# Reading a nanobody interface on isopentenyl-diphosphate delta-isomerase

The surface this binder covers on its target, a bacterial isopentenyl-diphosphate delta-isomerase, consists of helices near the C-terminus and a neighboring strand and loop. It mixes exposed leucines with acidic and basic side chains. The binder is a 125-residue nanobody, numbered sequentially along its chain, with three binding loops called CDR1, CDR2 and CDR3.

Target sequence: MHDSIVPSELPVDTDEIVLVDEFDRPVGYSSKLPPHQDGGRLHRAFSVFLFDSQGRVLLQQRAAEKYHFGGLWTNACCSHPRRDQPVAEAARARLRYELGIDLPLRPLFSFIYRAEDPESGLTEHELDHIFIGDFDGTPQPRRTEVADWEWADPQALLRDILRRPGRYTPWFRLVLDRVLSEFACRRK

Starting nanobody: QVQLVESGGGLVQAGGSLRLACIASGRTSDIFIMAWFRQAPGKEREFVAAIWWNLGVTYYGESVKGRFTISRDNAKNTVYLQMNRLKPEDTAVYFCAAESPSQVVEPGEGDYGFWGQGTQVTVSS

Structure prediction before any mutation:
């Protein structure tokens, strides 16, 4: 068991995240902050990518007040499942919470990444489960989480990431090429 | 964990051409973007070109657009920079760079975690 610490000052809600090994096996549980300190502890997470019928990808701009990586552009939503929460259920619930979208999601793959946010000094170190879904509507963003959103053409997006990588979250840059490749295969 | 080795630099007359190569080794399955940068003496490092490893989408710095072409050969873990119509102001050390999930990365401009040693390109007038 790794050093899972839950602060005991107030009744802790159920915001525990799952610490994992590189094979996605639980090794502990923690409140949100400690795993993002001191170079980051590996924990389970998810990222959701949504595509419209034209093949455009839904982006969100994280609210400036977010815990880390505020103000950056990224995929539709991302977060982490709680203790004993199936990751697919967590992804669907978070998508609804942040963007008012509730639809079936399909798992695609998972990957491990590590990224430090210089503004907060916090580090993401995640085993990230990638989900995709199809959506042609208009998001209803929760403004405490989402500052803005847009539909982006994939080719233009890939070029803009190369031009201005600092506009985008690290995990989005790391995985987008693979997600788009695998999405194209599914669309025929 | 990724090592990058450049080759193909040298001396060339203005108007000429050179082709640089950068061979990646190590944990190359993690690479998703490769790029070329250059640095002239006393100047800041300048972005030249980048390419998405899988889909092959490219982006060029304004000073080289239309003259330089970045390409890759995934089977050889190699990225190339074809430099045509070279000018004296293209004189610099050219560096290959890569982004990979296993690197320690700060969010920001040019978050390339792996760099080659560089290869000198000199364009005579």
């Amino acid at each position: 068991m790794h050093d899972s610490i839950v602060p005991s000052e107030l009744p802790v809600d159920t915001d525990e995240i799952v610490l994992v090994d590189e094979f996605d096996r639980p090794v502990g549980y923690s409140s949100k902050l400690p795993p993002h300190q001191d170079g980051g502890r590996l924990h389970r997470a998810f990222s959701v990518f949504l595509f419209d019928s034209q093949g455009r990808v839904l982006l969100q701009q994280r609210a400036a007040e977010k815990y880390h990586f505020g103000g950056l552009w990224t995929n539709a939503c991302c977060s982490h499942p709680r203790r004993d929460q199936p990751v697919a259920e967590a992804a669907r619930a978070r998508l609804r919470y942040e963007l008012g979208i509730d639809l079936p999601l399909r798992p695609l793959f998972s990957f491990i990444y590590r990224a430090e946010d210089p503004e907060s000094g916090l580090t993401e170190h995640e085993l990230d489960h990638i989900f995709i879904g199809d959506f042609d509507g208009t998001p209803q963003p929760r403004r405490t989480e989402v500052a803005d959103w847009e539909w982006a053409d994939p080719q233009a997006l890939l070029r803009d990431i190369l031009r201005r990588p600092g506009r985008y979250t690290p995990w989005f840059r790391l995985v987008l090429d693979r997600v788009l490749s695998e999405f194209a295969c599914r669309r025929k | 964990q990724v090592q990058l080795v450049e080759s193909g630099g040298g001396l060339v007359q203005a108007g000429g051409s050179l082709r640089l190569a950068c061979i990646a080794s190590g944990r190359t399955s993690d690479i998703f973007i490769m790029a070329w940068f250059r640095q002239a003496p006393g100047k800041e490092r300048e972005f030249v070109a980048a390419i998405w490893w899988n889909l092959g989408v490219t982006y060029y710095g304004e000073s080289v657009k239309g003259r330089f072409t970045i390409s890759r050969d995934n089977a050889k873990n190699t990225v190339y920079l074809q430099m045509n119509r070279l000018k004296p102001e293209d004189t610099a050390v050219y560096f290959c760079a890569a982004e990979s999930p296993s690197q320690v990365v700060e969010p920001g401009e040019g978050d390339y975690g792996f760099w080659g040693q560089g290869t000198q390109v000199t364009v005579s007038s």

All structures and binding effects here, however plausible, are computed rather than measured. Each mutant is made from the best design so far, called the reference, and compared with it.

## 1. T58L

Taken on its own, T58L appears to disfavor predicted binding. In CDR2, the binder's Thr58 only grazes the target's Arg159 and Leu162, and leucine gets no closer. The added hydrophobic surface finds no partner, while the binder's Phe32 loses contact with the target's Arg173. The starting design remains the reference.

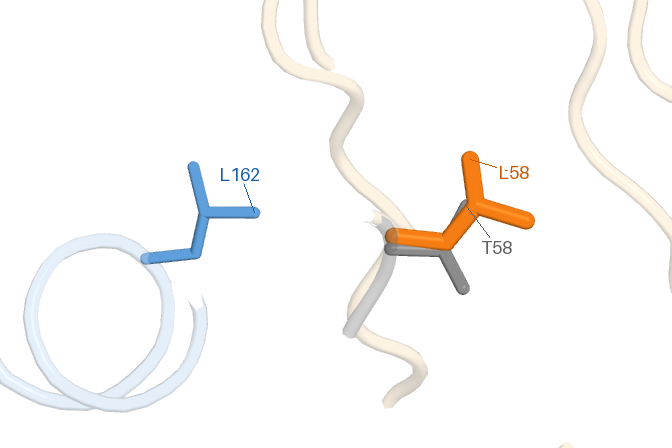
T58L near the target's Leu162, with the old side chain in gray, the new one in orange and target residues in blue. Only one of the repeated predictions is pictured each time, with dashes for its possible hydrogen bonds; a bond that most other predictions lack is treated as absent in the text.

## 2. F32L, A50W and W52Y

Due to F32L, A50W and W52Y, the predicted interaction is severely undermined, and no reliable bound arrangement emerges. In the reference, Phe32 of CDR1 rests on the target's Arg173 and Leu174. Ala50 and Trp52 of CDR2 both meet the target's Leu162, and Trp52 also covers Leu158, Ile161 and Asp177. Tryptophan may overfill the space of an alanine, but the three effects cannot be separated. None is kept.

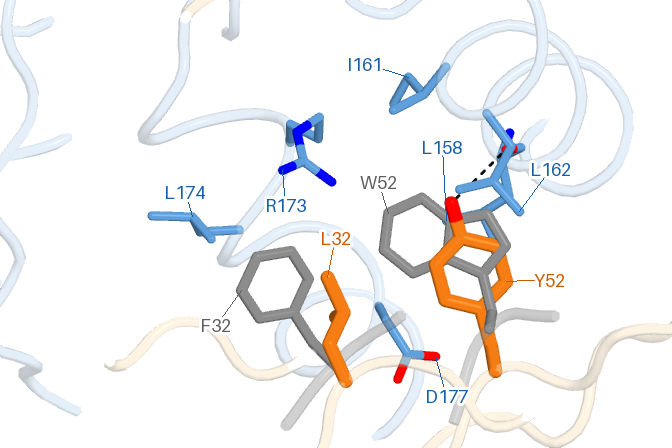
W52Y and F32L, with the target's Leu158, Ile161, Leu162, Arg173, Leu174 and Asp177.

## 3. E99Y

After E99Y, the binder is predicted to bind more loosely. Glu99 in CDR3 forms a salt bridge with the target's Arg173. Tyrosine hydrogen-bonds to that arginine and lies against it and Leu174, but carries no charge, and the binder's Phe32 again loses Arg173. The charge pair seems worth more than the extra packing, so Glu99 stays.

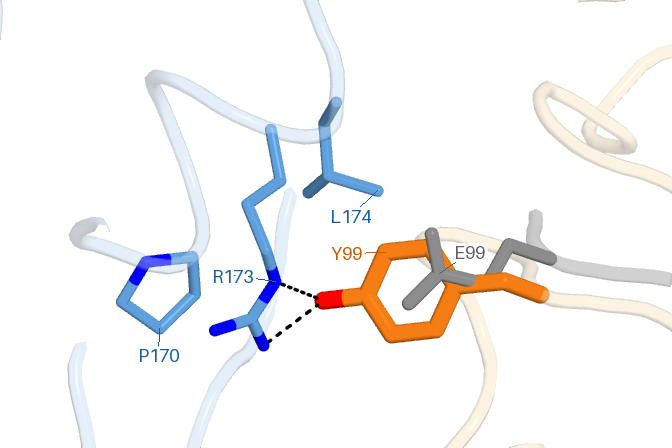
E99Y beside the target's Pro170, Arg173 and Leu174.

## 4. P101R, E106I and P107G

With P101R, E106I and P107G applied, modelled binding is greatly reduced, leaving no trustworthy complex. In the reference, these CDR3 positions touch the target's Leu174, Pro118 and Asp117, respectively. Proline restricts a backbone, so removing two may leave the loop too floppy, although no single replacement can be blamed. The set is discarded.

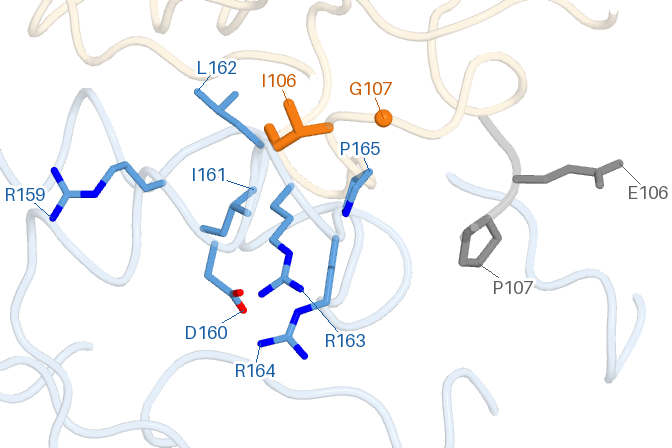
E106I and P107G laid onto the reference's pose, with target residues Arg159 through Pro165.

## 5. E106I

In isolation, E106I appears to favor predicted binding. The binder's Glu106 leans on the target's Pro118, whereas isoleucine only brushes Glu116 and Arg173. Such light contacts hardly explain a gain. One possibility is relief from placing a negative charge near the target's acidic Glu116 and Asp117. This mutant becomes the reference, and shows that a replacement from a losing set can help by itself.

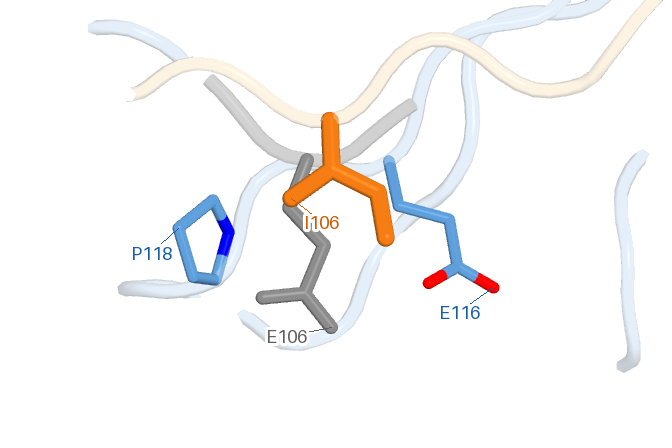
E106I near the target's Glu116 and Pro118.

## 6. F32Y, W53H and V57Y

Due to F32Y, W53H and V57Y, the modelled interaction is weakened. The binder's Tyr32 adds the target's Arg173 to its Leu174 contact, and position 53 skims Asp177 with either side chain. Tyr57 hydrogen-bonds to the target's Gln155 but gives up valine's contact with Arg159, while the binder's Leu55 slips off Leu158. The larger ring may disturb CDR2 packing, though it is not tested alone. The reference stands.

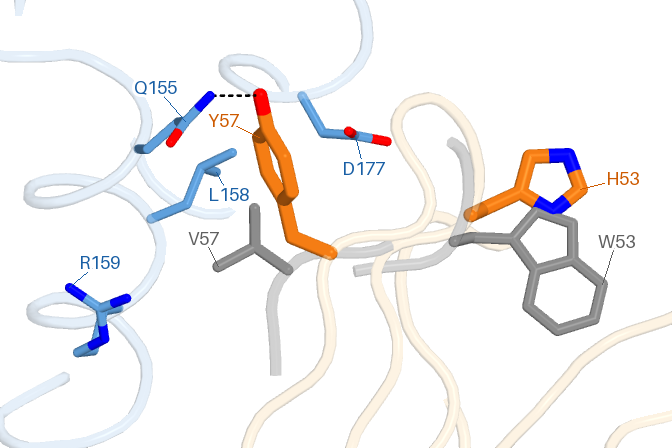
V57Y and W53H, with the target's Gln155, Leu158, Arg159 and Asp177.

## 7. N54K, I106K and G108F

After N54K, I106K and G108F, the binder is expected to bind less tightly. Lys54 in CDR2 keeps the backbone hydrogen bond to the target's Asp177 but loses asparagine's side-chain bond, and touches the like-charged Arg178. Lys106 gains a salt bridge with the target's Glu116 and a backbone bond to Arg173. Phe108 finds no lasting partner, where glycine grazed the target's Pro165 and Gly166. The new salt bridge does not rescue the set, which is dropped.

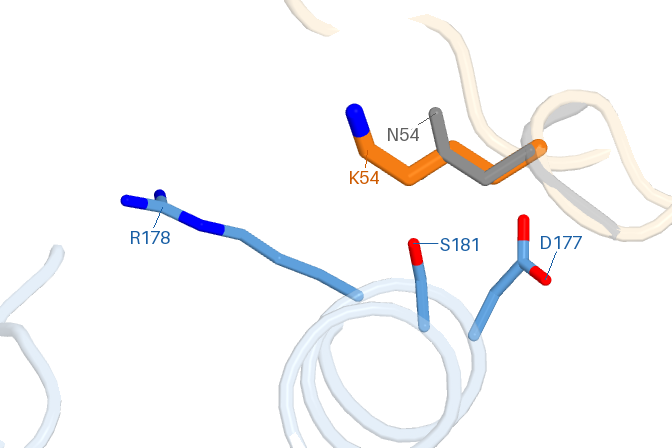
N54K beside the target's Asp177, Arg178 and Ser181.

## 8. Q103D

With Q103D applied, predicted binding is maintained. Neither glutamine nor aspartate at this CDR3 position makes lasting contact with the target, so the new charge presumably faces solvent. Gln103 is retained.

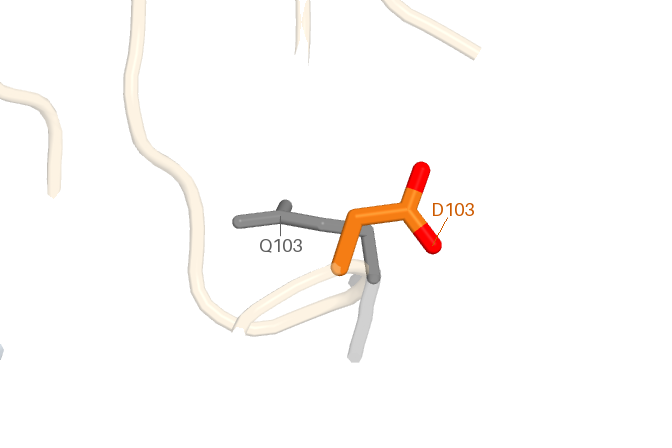
Q103D, with no target residue near enough to draw.

## 9. Q103L

Taken on its own, Q103L appears neutral for predicted binding. Leucine just reaches the target's Arg114, and the binder's Asp111 regains a salt bridge with Arg173. Neither yields a net benefit, suggesting that position 103 is permissive in this reference, which is unchanged.

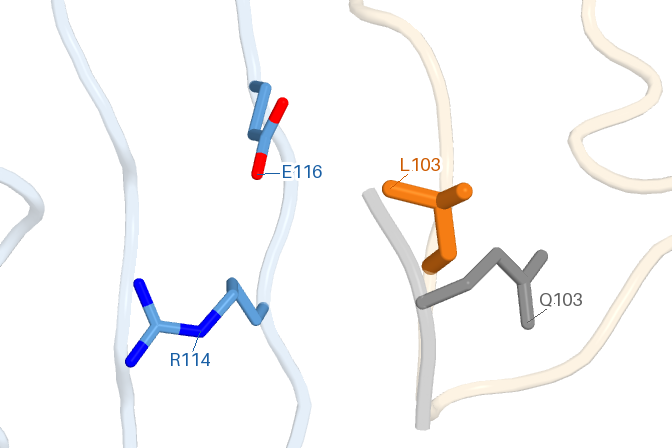
Q103L near the target's Arg114 and Glu116.

## 10. L55I and V57L

Due to L55I and V57L, the computed interaction is undermined. The binder's Leu55 touches the target's Leu158, Asp177, Leu180 and Ser181, and its backbone hydrogen-bonds to Asp177. Isoleucine loses that bond and most of the packing, and neighboring Asn54 loses its bonds to Asp177 too. Leu57 keeps valine's partners, Leu158 and Arg159. Isoleucine's branching close to the backbone may distort this turn, though the pair is not separated. Neither is kept.

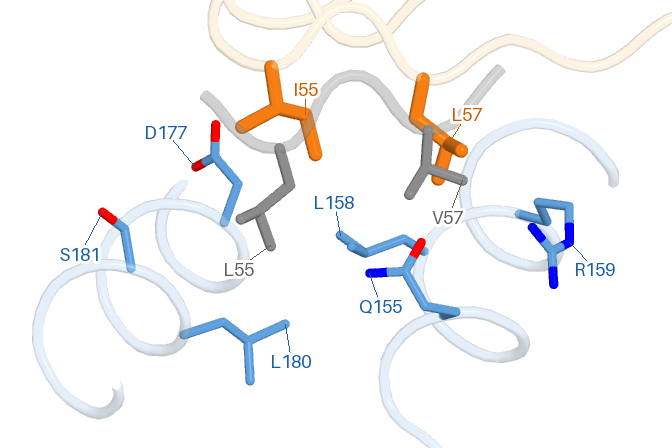
V57L and L55I, with the target's Gln155, Leu158, Arg159, Asp177, Leu180 and Ser181.

## 11. W52F and L55S

After W52F and L55S, the binder is predicted to bind tighter. Phe52 gives up tryptophan's contact with the target's Arg173 and its hydrogen bond to the Leu158 backbone, yet still covers Leu158, Ile161, Leu162 and Asp177. Ser55 sheds leucine's packing but bonds to Asp177 through both backbone and hydroxyl, while the binder's Asn54 loses its side-chain bond there.

In CDR3, Val104 gains a backbone hydrogen bond with the target's Arg114, and Pro107 meets Gly166. The smaller pair may let the whole binder settle more favorably. Both enter the reference.

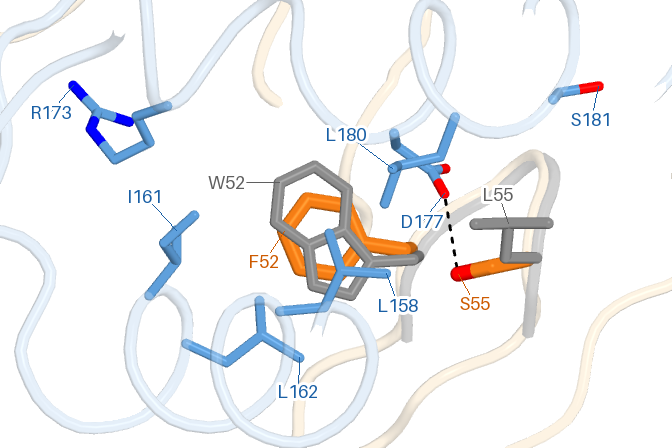
W52F and L55S, with target residues including Leu158, Ile161, Leu162 and Asp177.

## 12. F32Y, N54I and Q103R

With F32Y, N54I and Q103R applied, modelled binding is enhanced. Tyr32 loses phenylalanine's contact with the target's Leu174. Ile54 preserves the backbone bond to Asp177 and adds packing against Asp177 and Arg178. Arg103 trades glutamine's hydrogen bond to the target's Arg114 for a salt bridge with Glu116, whose backbone now also pairs with the binder's Ile106. The packing and the charge pair are both plausible contributors, but neither is isolated. All three replacements are carried forward.

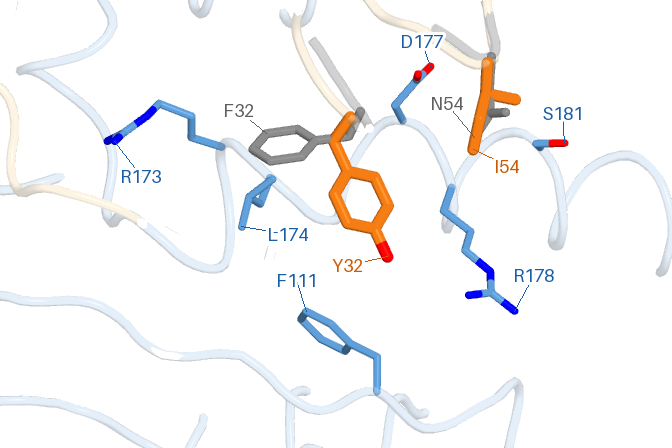
N54I and F32Y, with target residues including Leu174, Asp177 and Arg178.

## 13. E99K and S102P

Taken together, E99K and S102P appear to disfavor predicted binding. Lys99 puts a positive charge beside the target's Arg173, where glutamate made a salt bridge. Pro102 loses serine's faint contact with Arg114. Nearby, the binder's Pro101 loses the target's Tyr113 and its backbone bond with Arg114, and Arg103 parts from Glu116. Repulsion and a distorted loop may both contribute, and a restored bridge from the binder's Asp111 to Arg173 does not compensate. The reference stands.

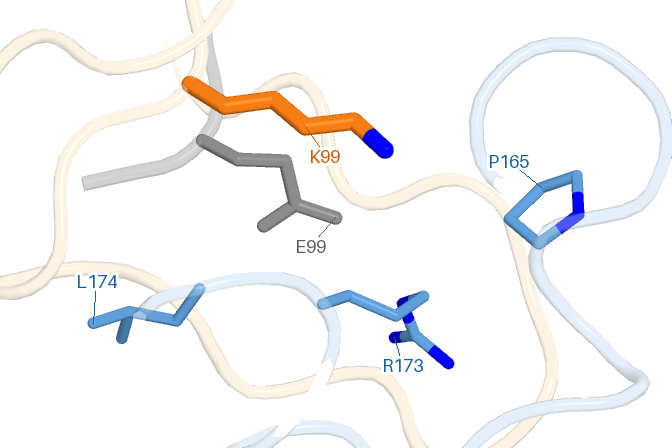
E99K beside the target's Pro165, Arg173 and Leu174.

## 14. A50Y, R103Q and P107A

Due to A50Y, R103Q and P107A, the predicted interaction is weakened. Tyr50 touches the target's Leu162, as alanine already does. Gln103 forfeits the salt bridge with Glu116, and Ala107 loses proline's fit against the target's Pro165, Gly166 and Arg173. Either CDR3 loss could explain the decline, as could the added bulk at position 50. None is kept.

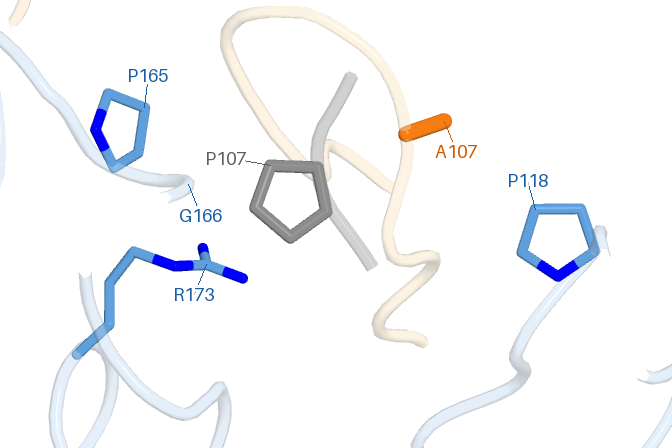
P107A, with the target's Pro118, Pro165, Gly166 and Arg173.

## 15. Y59W

After Y59W, the binder is expected to bind as before. Tyr59 in CDR2 lies against the target's Leu162 and Arg163, and tryptophan extends this to Arg159. Either ring seems to cover the useful surface, so Tyr59 stays.

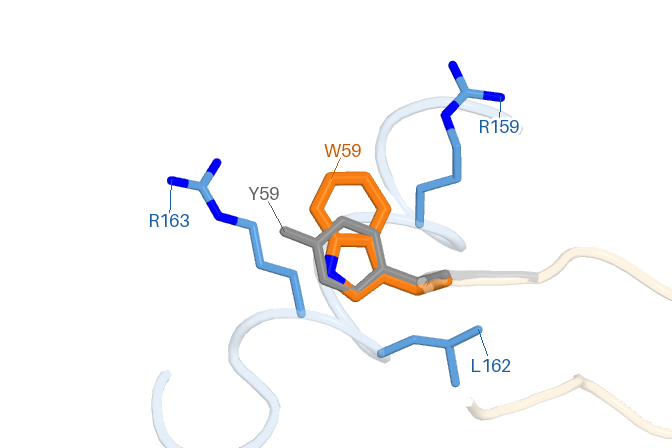
Y59W against the target's Arg159, Leu162 and Arg163.

## 16. F52K

With F52K applied, predicted binding is sharply reduced, and the complex can no longer be placed with confidence. The binder's Phe52 covers the hydrophobic patch formed by the target's Leu158, Ile161 and Leu162. Lysine lacks a broad nonpolar face and would probably bury a charge there, a cost that nearby Asp177 apparently cannot offset. Phe52 is retained.

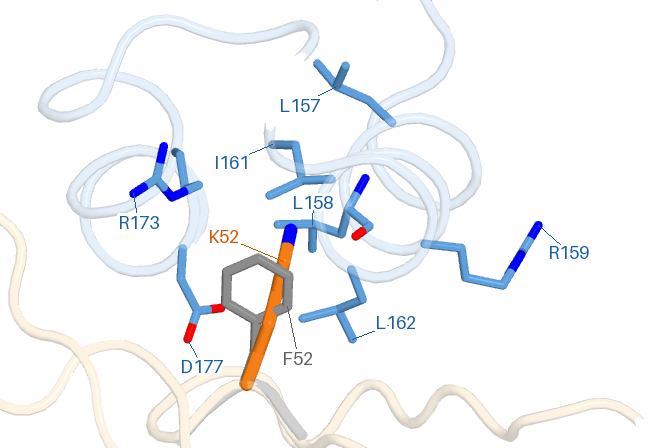
F52K laid onto the reference's pose, with target residues including Leu158, Ile161, Leu162 and Asp177.

## 17. Y32W, F52Y and I54L

Taken as a group, Y32W, F52Y and I54L appear neutral for predicted binding. Trp32 reaches the target's Phe111, Leu174, Val175 and Arg178, where tyrosine has no steady partner. Tyr52 hydrogen-bonds to the Arg173 backbone but loses Ile161. Leu54 keeps the backbone bond to Asp177, though its packing is now confined to Arg178, and the binder's Ile33 leaves Leu162. Gains and losses may cancel, and the reference is unchanged.

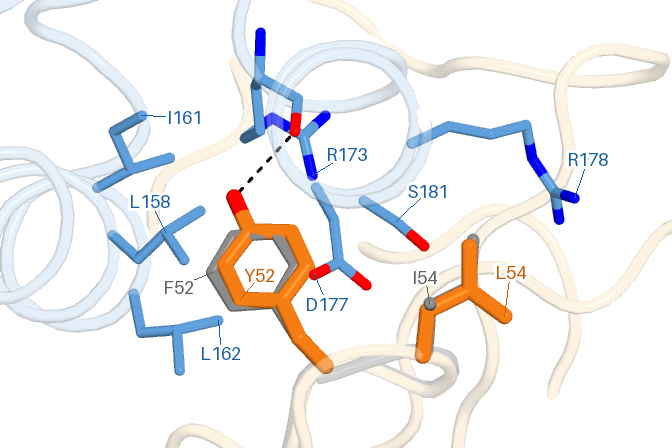
F52Y and I54L, with target residues including Ile161, Arg173, Asp177 and Arg178.

## 18. A50V, S55R and I106H

Under A50V, S55R and I106H, the modelled interaction is essentially undisturbed. Val50 still meets the target's Leu162. Arg55 exchanges serine's hydroxyl bond for packing against Leu158, Asp177 and Leu180, keeping the backbone bond. His106 retains isoleucine's contacts with the target's Phe69 and Asp117 and the backbone pairing with Glu116, while swapping Pro170 for Leu72 and Gly166. The preserved backbone bonds may explain this tolerance. The set is not adopted.

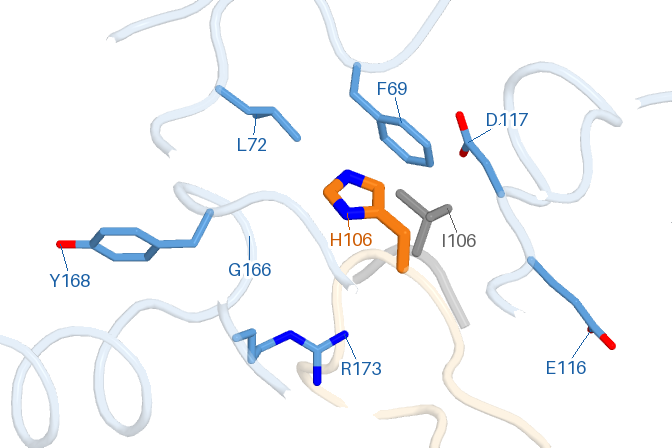
I106H, with target residues including Phe69, Leu72, Glu116, Asp117 and Gly166.

## What this target wants from a binder

The best design is mutant 12, which carries F32Y, W52F, N54I, L55S, Q103R and E106I. Its modelled interface is confident, and its predicted binding is far better than that of the starting nanobody.

Final nanobody: QVQLVESGGGLVQAGGSLRLACIASGRTSDIYIMAWFRQAPGKEREFVAAIFWISGVTYYGESVKGRFTISRDNAKNTVYLQMNRLKPEDTAVYFCAAESPSRVVIPGEGDYGFWGQGTQVTVSS

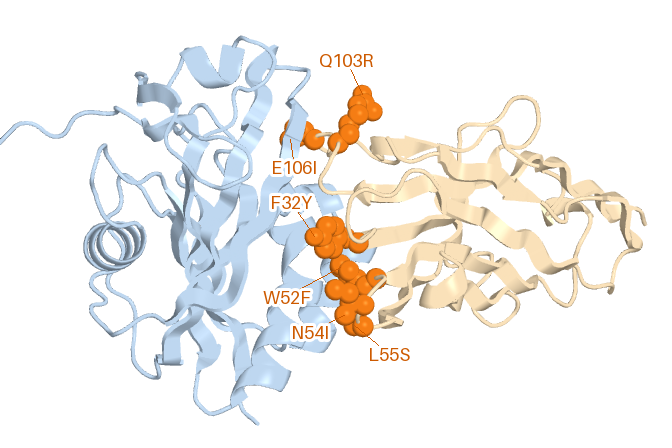
The final complex, with the target in pale blue, the binder in pale orange and side chains that differ from the start as orange spheres.

In CDR2, the predictions favor an aromatic ring at position 52 over the target's Leu158, Ile161 and Leu162, flanked by a small residue at 50, valine at 57 and an aromatic at 59. They also favor a turn at 54 and 55 whose backbone hydrogen-bonds to the target's Asp177. Isoleucine and serine serve there, although other side chains can preserve those bonds.

In CDR3, the predictions favor glutamate at 99 opposite the target's Arg173 and, less certainly, arginine at 103 opposite Glu116. Isoleucine is preferred to glutamate at 106. The binder's Pro101, Val104 and Ile106 pair backbone to backbone with the target's strand at Arg114 and Glu116, while Pro107 rests against Pro165 and Gly166.

The clearest things to avoid are lysine at 52 and loss of the acid at 99. Large rings at 50 or 57, isoleucine at 55 and removal of the CDR3 prolines are also suspect, but occur only alongside other replacements. Added bulk at 58 or 59 brings no predicted benefit.